# Tuning a minibinder against a DUF4303 domain-containing protein

Target, a DUF4303 domain-containing protein from Bacteroidota: MSPELQPLGEAIFEATQKAFLKLFENGEHYYYCVLLTTGEALPPCIAAWSVEALERLVNERSIPEEEIPYYKYSFADSPYYAFGYEEYFRQVKQLFEERDSLMDYNNEEQWDKEYNLRLAAMVYAMKKLDETGIFALNQVREQVYINVELMPPDDTDIERALYFNKAENIEEWLGIFG

Starting minibinder, 74 residues: MSEELREFRRGFLEAARELSGDEEFLRELEEVVDILIDYKEGKKLSKEQRRAVARFQAENFDAFLELFKELRRR

In silico complex, binder last:
């Protein structure tokens, strides 16, 4: 791992771990756990869905059964969107801000290099986090889709989904997004 | 663009103009609305379009989130 990537990846890992551990204290059963970023690789936040949170949303809004899939993997509709961002991601935000000049719009090669470095750091962090067993705390790991997602998603989201998860365990997600 | 999306676009931008006098924000919002409608219609976004959305997100994330949620329902 490059010397530039490791400090960023470790900071993202630590922030993400704290946020998910805090969220998971509610004992709910999660099926969707992601880091979210943008097409400029801005400082990421987490999002998640639990079975219980989805059931509450469906009941509170009287969502018809045929519309439930539109919510099931939607970061935008999640009550846990950006959970813990202000509490745990301050260091990550500062590290990204210190690198702002490297997102150089006058040098496309440098811009692409910095963008790819930031995405790689997020992927490293989520992979390292998965290896701790955190996504198996409240449920079996095979029931959880994890990823690093762009807002809005593109084809690279699918590639990363298959990096983090066995395809047979995320067939529903693939059917919606693949 | 479908008639439903055309009507959504008109109504969303009209509401935004009633809430804001910031001409730069409104210009950027109109651009992002058009980009996200293309996205909703299944078109791949160019790098430049994704950068435009991301810049808007950085300063106007709540507006982006509301727009994205409303488009998913269409």
């Amino acid at each position: 791992m490059s010397p530039e990537l490791q400090p960023l990846g470790e900071a993202i890992f630590e922030a993400t771990q704290k946020a998910f551990l805090k969220l998971f204290e509610n004992g709910e059963h999660y099926y969707y756990c992601v880091l979210l970023t943008t097409g400029e690789a801005l400082p990421p936040c987490i999002a998640a869905w639990s079975v219980e949170a989805l059931e509450r949303l469906v009941n509170e809004r009287s969502i018809p059964e045929e519309e439930i899939p539109y919510y099931k993997y939607s970061f935008a509709d999640s009550p846990y969107y950006a959970f813990g961002y202000e509490e745990y991601f301050r260091q990550v935000k500062q590290l990204f801000e210190e690198r702002d000049s490297l997102m150089d719009y006058n040098n496309e090669e440098q811009w692409d290099k910095e963008y790819n470095l930031r995405l790689a750091a997020m992927v490293y962090a989520m992979k390292k986090l998965d290896e701790t067993g955190i996504f198996a705390l409240n449920q079996v790991r095979e029931q959880v889709y994890i990823n690093v997602e762009l807002m809005p998603p593109d084809d690279t989201d699918i590639e990363r989904a298959l990096y983090f998860n066995k395809a047979e365990n995320i067939e529903e997600w693939l059917g919606i997004f693949g | 663009m479908s008639e439903e999306l055309r009507e959504f676009r008109r109504g969303f931008l009209e509401a935004a103009r009633e809430l804001s006098g910031d001409e730069e924000f409104l210009r950027e919002l109109e651009e992002v609305v058009d980009i996200l409608i293309d996205y909703k219609e299944g078109k791949k976004l160019s790098k430049e379009q994704r950068r435009a959305v991301a810049r808007f997100q950085a300063e106007n994330f709540d507006a982006f989130l509301e727009l994205f949620k409303e488009l998913r329902r269409r």

The target site combines a nonpolar loop stretch (M151, P152, P153), a strand and loop running from T38 to L42, a patch around F75, A76, D77 and Y81, and an acidic helical surface where E108 and D112 flank W111. The binder meets it mainly with helices 2, 3 and 4.

All structures and binding changes here are computed predictions, and none is confirmed by measurement. Each candidate is built on the current lead, initially the starting design, and its mutations carry forward only if it becomes the new lead. Below, target residues are labelled as such, and all others belong to the binder.

## 1. A54→T and A58→V

Does the candidate with A54→T and A58→V outperform the starting design?

Result: Yes, it is predicted to bind better and becomes the current lead. On helix 3, A54 rests against target G39 and E40, whereas T54 meets target T38, E40 and L42. Position 58 only grazes target L42 either way. Threonine may fill the space better, though neither mutation is tested alone.

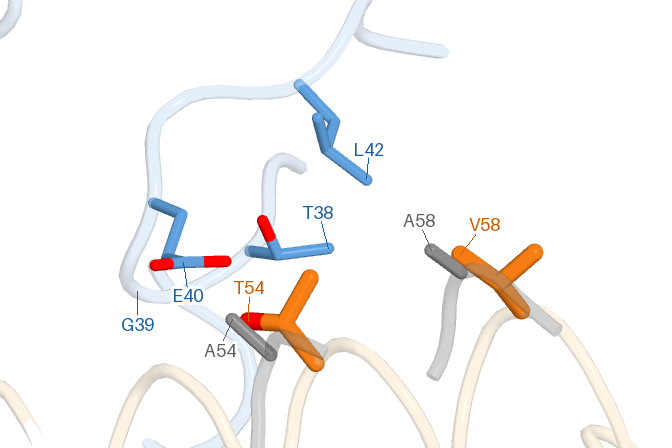
A54→T and A58→V beside target T38, G39, E40 and L42, with old side chains gray, new ones orange and target residues blue. These views use one predicted model apiece and draw its polar contacts as dashes; the text follows the consensus of the predictions, so the two can differ.

## 2. T54→A and Q57→E

Do T54→A and Q57→E weaken or strengthen the binder's grip?

Result: They greatly weaken the predicted grip. Alanine gives up contact with target L42, and E57, also on helix 3, loses glutamine's hydrogen bond to the backbone of target M151. Reduced packing and an unpartnered charge could both contribute.

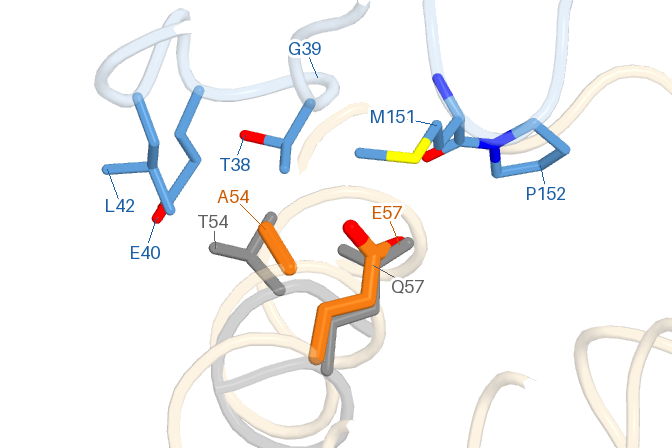
T54→A and Q57→E with target T38, E40, L42 and M151.

## 3. R51→H and F61→E

Do R51→H and F61→E leave the target more firmly bound?

Result: Yes, predicted binding is firmer, and this becomes the current lead. H51 keeps arginine's packing against target E40 and Y105 and adds hydrogen bonds to both. On helix 4, E61 loses contact with target M151 but stays against target Y81 and hydrogen-bonds to it. Both new side chains appear to suit polar groups on the target, though their contributions cannot be separated.

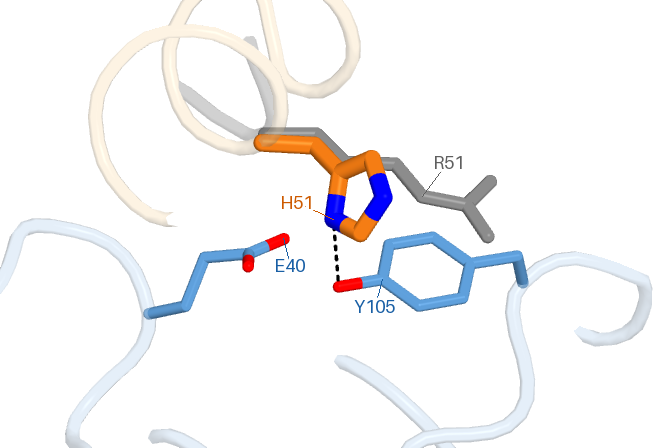
R51→H with target E40 and Y105.

## 4. H51→R and K69→F

How do H51→R and K69→F change engagement with the target?

Result: They sharply weaken modelled engagement. Restoring arginine removes the hydrogen bonds to target E40 and Y105. On helix 4, F69 trades target A76 for target Y71 and leaves position 69 uncharged beside acidic target D77. Either loss of polar complementarity may matter.

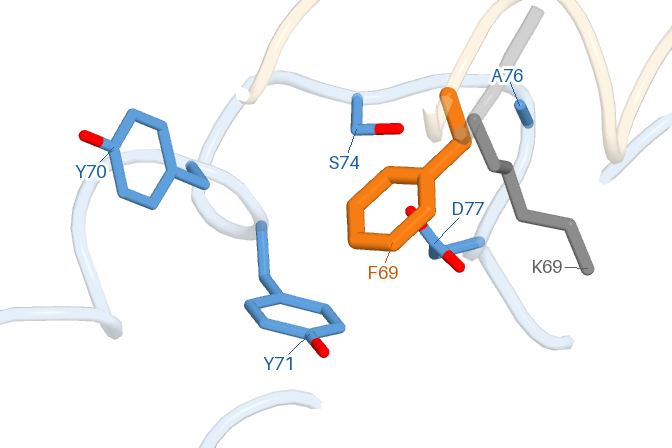
K69→F with target Y71, A76 and D77.

## 5. F68→R and K69→E

With F68→R and K69→E, does the binder hold on as well as before?

Result: No, it is predicted to hold far less well. In the current lead, F68 lies against target F75, P152 and P153, and K69 against target A76 and D77. The candidate cannot be placed reliably, so its contacts are unknown. A charge in a nonpolar patch and an acid near target D77 are plausible liabilities.

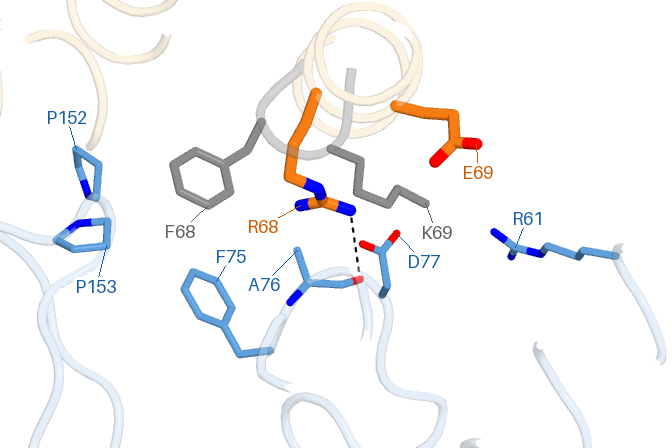
F68→R and K69→E with target F75, D77, P152 and P153.

## 6. Y39→P and E61→L

Is it correct that Y39→P with E61→L outperforms the current lead?

Result: No, it is expected to underperform by a wide margin. Y39, on helix 2, normally covers target P152 and P153 and hydrogen-bonds to the latter's backbone. Proline may disrupt that helix, and leucine cannot reproduce the hydrogen bond from E61 to target Y81. No dependable binding arrangement emerges to check either idea.

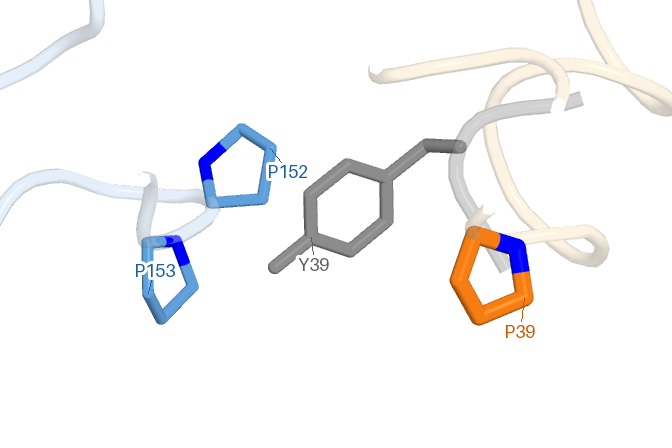
Y39→P, overlaid on the earlier design's pose, with target P152 and P153.

## 7. R50→S and F68→Y

Do R50→S and F68→Y loosen or tighten the grip?

Result: Neither; the predicted grip is essentially unchanged, and the current lead stays. On helix 3, S50 loses arginine's hydrogen bond to the backbone of target G39. Y68 keeps target F75 and P153 but drops target P152. The retained aromatic ring may help, but the contacts do not explain why these losses cost so little.

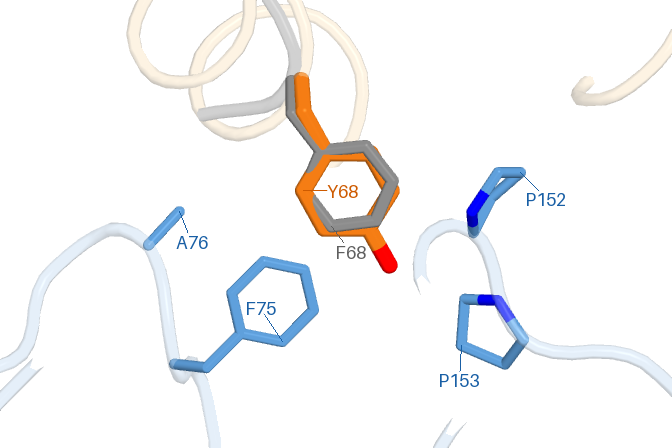
F68→Y with target F75, P152 and P153.

## 8. Y39→W and K69→R

Is the target held more firmly after Y39→W and K69→R?

Result: Yes, computed binding is firmer, making this the current lead. W39 preserves tyrosine's contacts with target P152 and P153, including the backbone hydrogen bond, and L36 now reaches target P152. R69 keeps lysine's packing and adds a hydrogen bond to the backbone of target A76. A broader ring over the prolines and arginine's extra donors may both help.

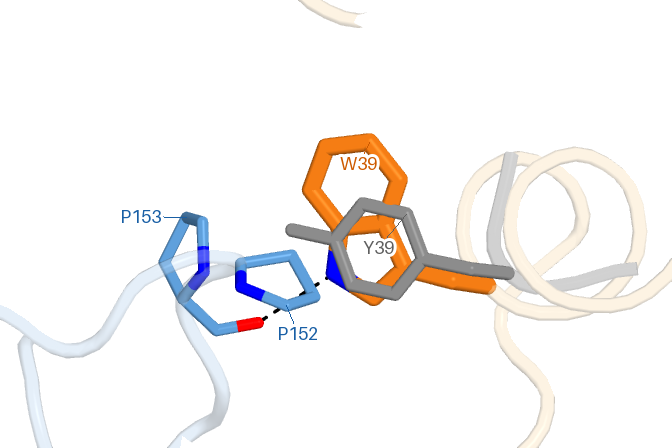
Y39→W with target P152 and P153.

## 9. H51→Y and L65→M

What do H51→Y and L65→M do to engagement?

Result: They weaken predicted engagement. Y51 still touches target E40 and Y105 but hydrogen-bonds to neither. M65, on helix 4, meets target F75, A76 and Y81 as leucine does, while F64 loses target M151. The missing hydrogen bonds are a plausible cause, although methionine may share the cost.

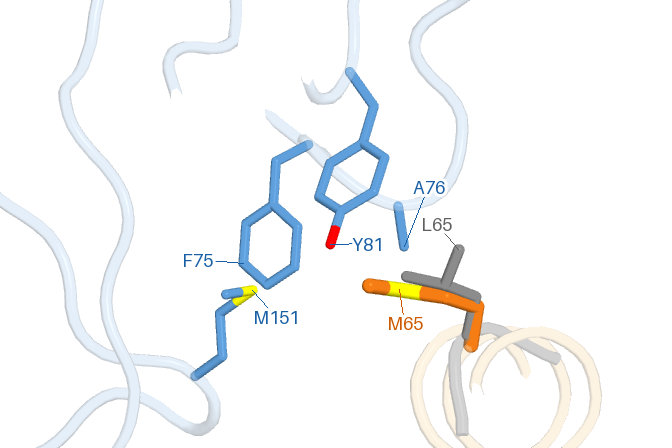
L65→M with target F75, A76, Y81 and M151.

## 10. W39→L and K47→L

Does the candidate with W39→L and K47→L still hold the target as well?

Result: No, its modelled hold is much poorer. L39 retains target P152 but loses both packing and hydrogen bonding with target P153. On helix 3, L47 lies against target E108 and W111 without lysine's salt bridges to target E108 and D112. Nonpolar contact alone seems a poor substitute.

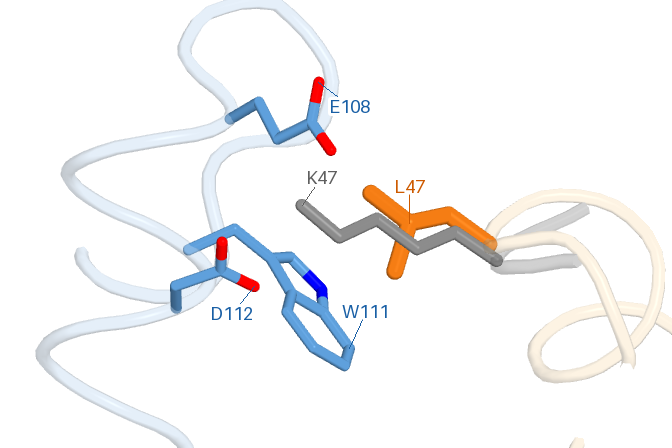
K47→L with target E108, W111 and D112.

## 11. K44→E and R69→F

Does K44→E with R69→F outperform the current lead?

Result: No, it is predicted to underperform. Loop residue K44 only brushes target D155, and E44 has no lasting contact. F69 meets target Y71, S74 and D77 but lacks the hydrogen bond to target A76, suggesting that ring packing may not replace a donor here.

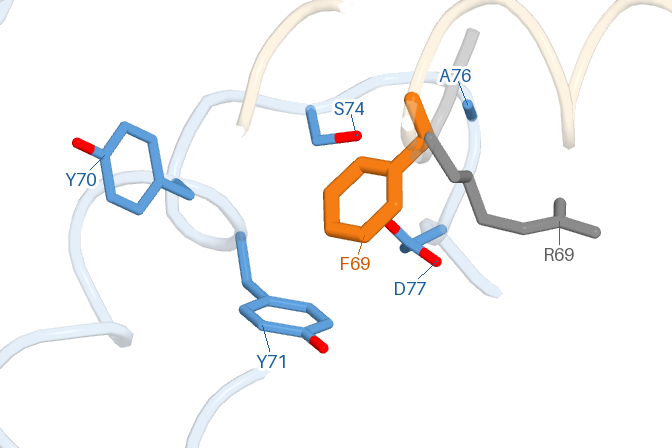
R69→F with target Y71, S74, A76 and D77.

## 12. K47→F and T54→E

Do K47→F and T54→E weaken or strengthen the grip?

Result: They weaken the computed grip severely. F47 rests against target Y105 and W111 but forfeits the salt bridges. E54 gains a hydrogen bond to target T38 while bringing its negative charge close to target E40. Both mutations probably worsen the match to this acidic surface.

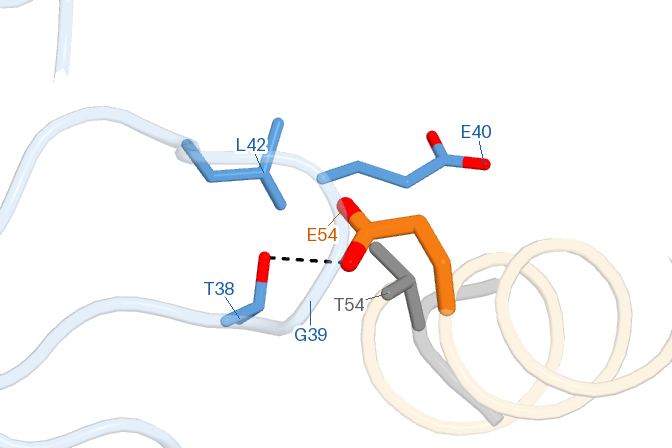
T54→E with target T38, E40 and L42.

## 13. D34→E and R69→I

Do D34→E and R69→I leave the target bound more firmly?

Result: No, predicted binding is less firm. Position 34, on helix 2, makes no consistent target contact with either acid. I69 stays against target A76 and D77, but its side chain cannot donate the hydrogen bond to the backbone. H51 also loses its bond to target Y105, and these losses may explain the decline.

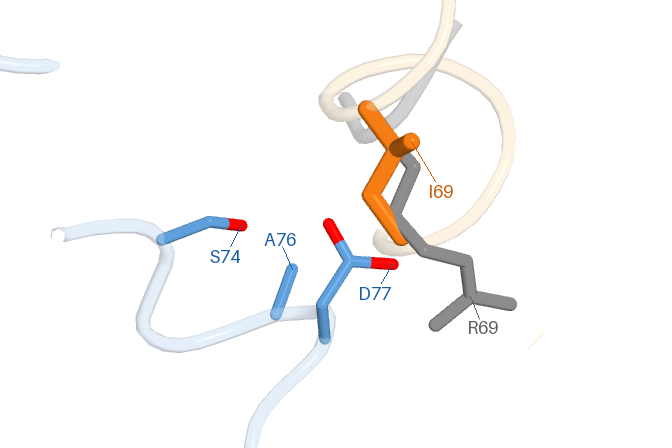
R69→I with target S74, A76 and D77.

## 14. W39→F and R50→K

How do W39→F and R50→K affect engagement?

Result: They are expected to weaken it. F39 covers target P152 and P153 but lacks a ring donor for the backbone hydrogen bond. K50 exchanges the hydrogen bond to target G39 for a salt bridge with target D154. Candidate 7 tolerates losing that bond, so position 39 is the likelier cause.

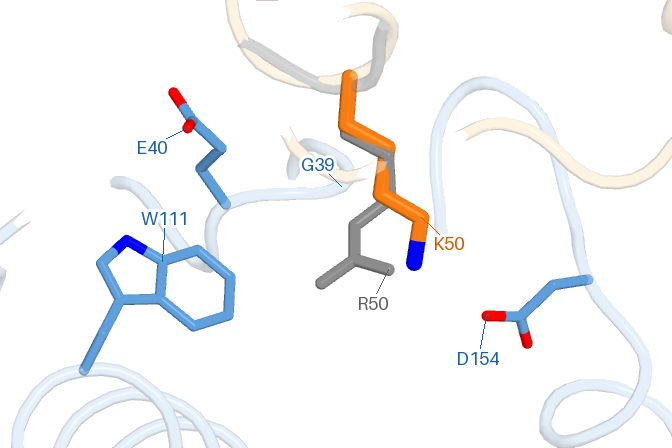
R50→K with target G39, E40, W111 and D154.

## 15. L36→Y and R72→S

After L36→Y and R72→S, does the binder hold on equally well?

Result: No, its predicted hold is weaker. On helix 2, either residue at position 36 touches target P152. On helix 4, R72 skims target Y70, Y73 and S74, while S72 skims target Y70 and D77. These small differences offer no clear explanation.

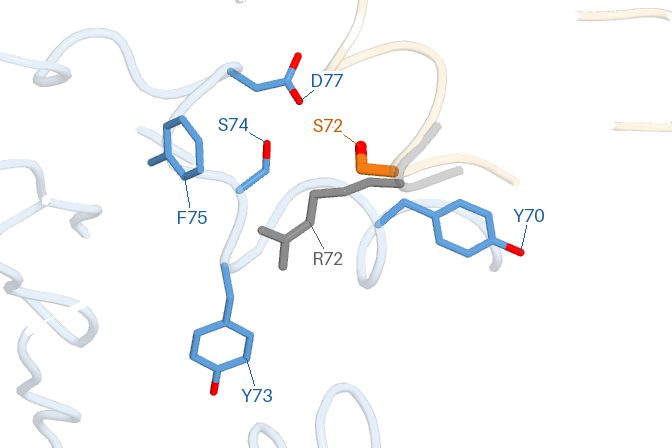
R72→S with target Y70, Y73, S74 and D77.

## 16. W39→Y and T54→G

Is it correct that W39→Y with T54→G outperforms the current lead?

Result: No, it falls short in the predictions. Y39 keeps the same contacts with target P152 and P153 using a smaller ring. G54 has little contact left with target T38, E40 and L42. Glycine may leave a gap and loosen helix 3, though the ring change could also matter.

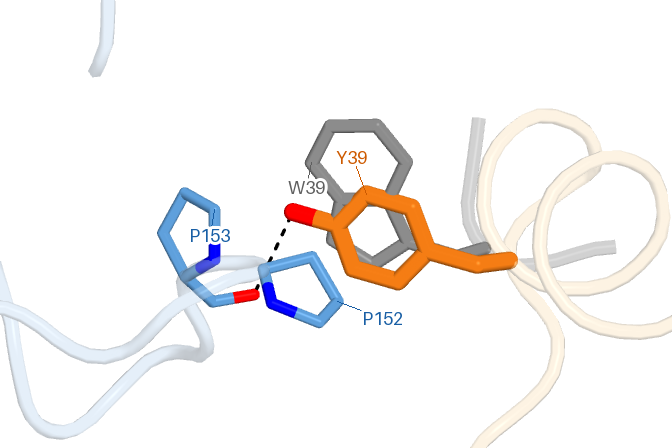
W39→Y with target P152 and P153.

## 17. R50→L and H51→N

Do R50→L and H51→N tighten or loosen the grip?

Result: They loosen the modelled grip greatly. N51 preserves histidine's packing and hydrogen bonds with target E40 and Y105. L50 loses the bond to target G39, but so does serine in candidate 7 with no net penalty. The contacts leave the size of this drop unexplained.

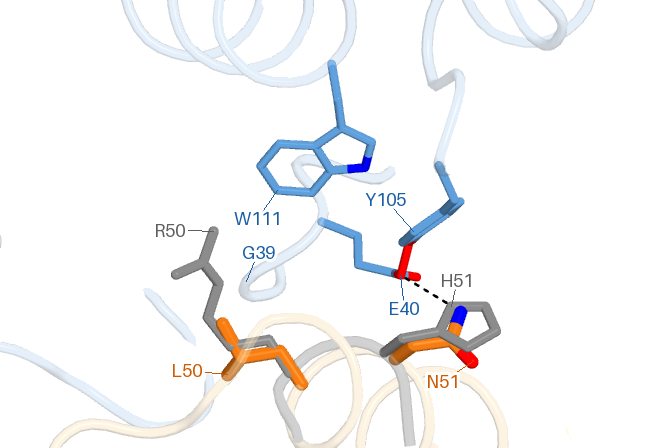
R50→L and H51→N with target G39, E40, Y105 and W111.

## 18. W39→Y and R73→F

Is the target more firmly bound with W39→Y and R73→F?

Result: No, computed binding is less firm. Y39 retains the proline contacts and hydrogen-bonds to the backbone of target P153 and D154. On helix 4, F73 reaches target P152 and P153, whereas R73 has no stable partner. The added contacts do not explain the decline; the smaller ring at 39, or L65 losing target F75, might contribute.

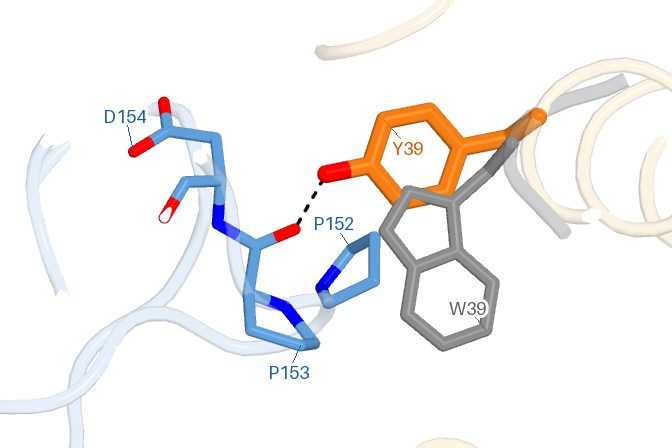
W39→Y with target P152, P153 and D154.

## What this target wants from a binder

Candidate 8 is the best overall, with a confidently modelled interface and far better predicted binding than the start. It carries Y39→W, R51→H, A54→T, A58→V, F61→E and K69→R.

Final sequence: MSEELREFRRGFLEAARELSGDEEFLRELEEVVDILIDWKEGKKLSKEQRHAVTRFQVENEDAFLELFRELRRR

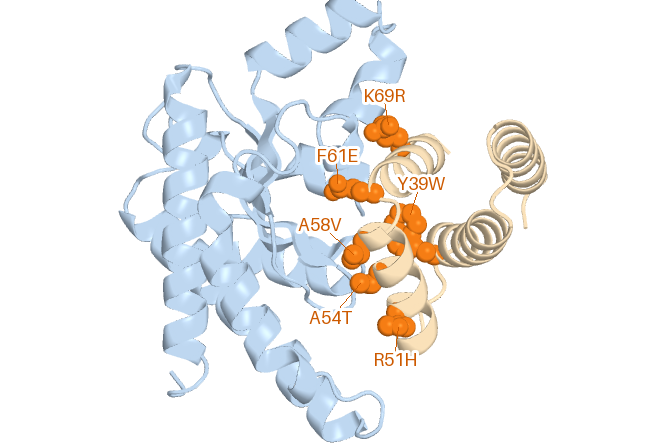
The final complex, with the target pale blue, the binder pale orange and side chains that differ from the start as orange spheres.

Because the mutations come in pairs, preferences at single positions are inferences. The predictions favor a large aromatic hydrogen-bond donor at 39, preferably tryptophan, over target P152 and P153. L36, F64, L65 and an aromatic residue at 68 supply further packing across those prolines and target M151, F75 and Y81.

They also favor polar side chains that pack while meeting a partner: lysine at 47 for target E108 and D112, histidine at 51 for target E40 and Y105, glutamate at 61 for target Y81, and arginine at 69 for the backbone of target A76. Threonine at 54 fits against target T38, E40 and L42.

The predictions disfavor candidates with acids at 54, 57 or 69, a charge at 68, nonpolar replacements at 47 or 69, no donor at 39, or helix-destabilizing residues at 39 or 54. Extra contacts alone do not ensure better predicted binding.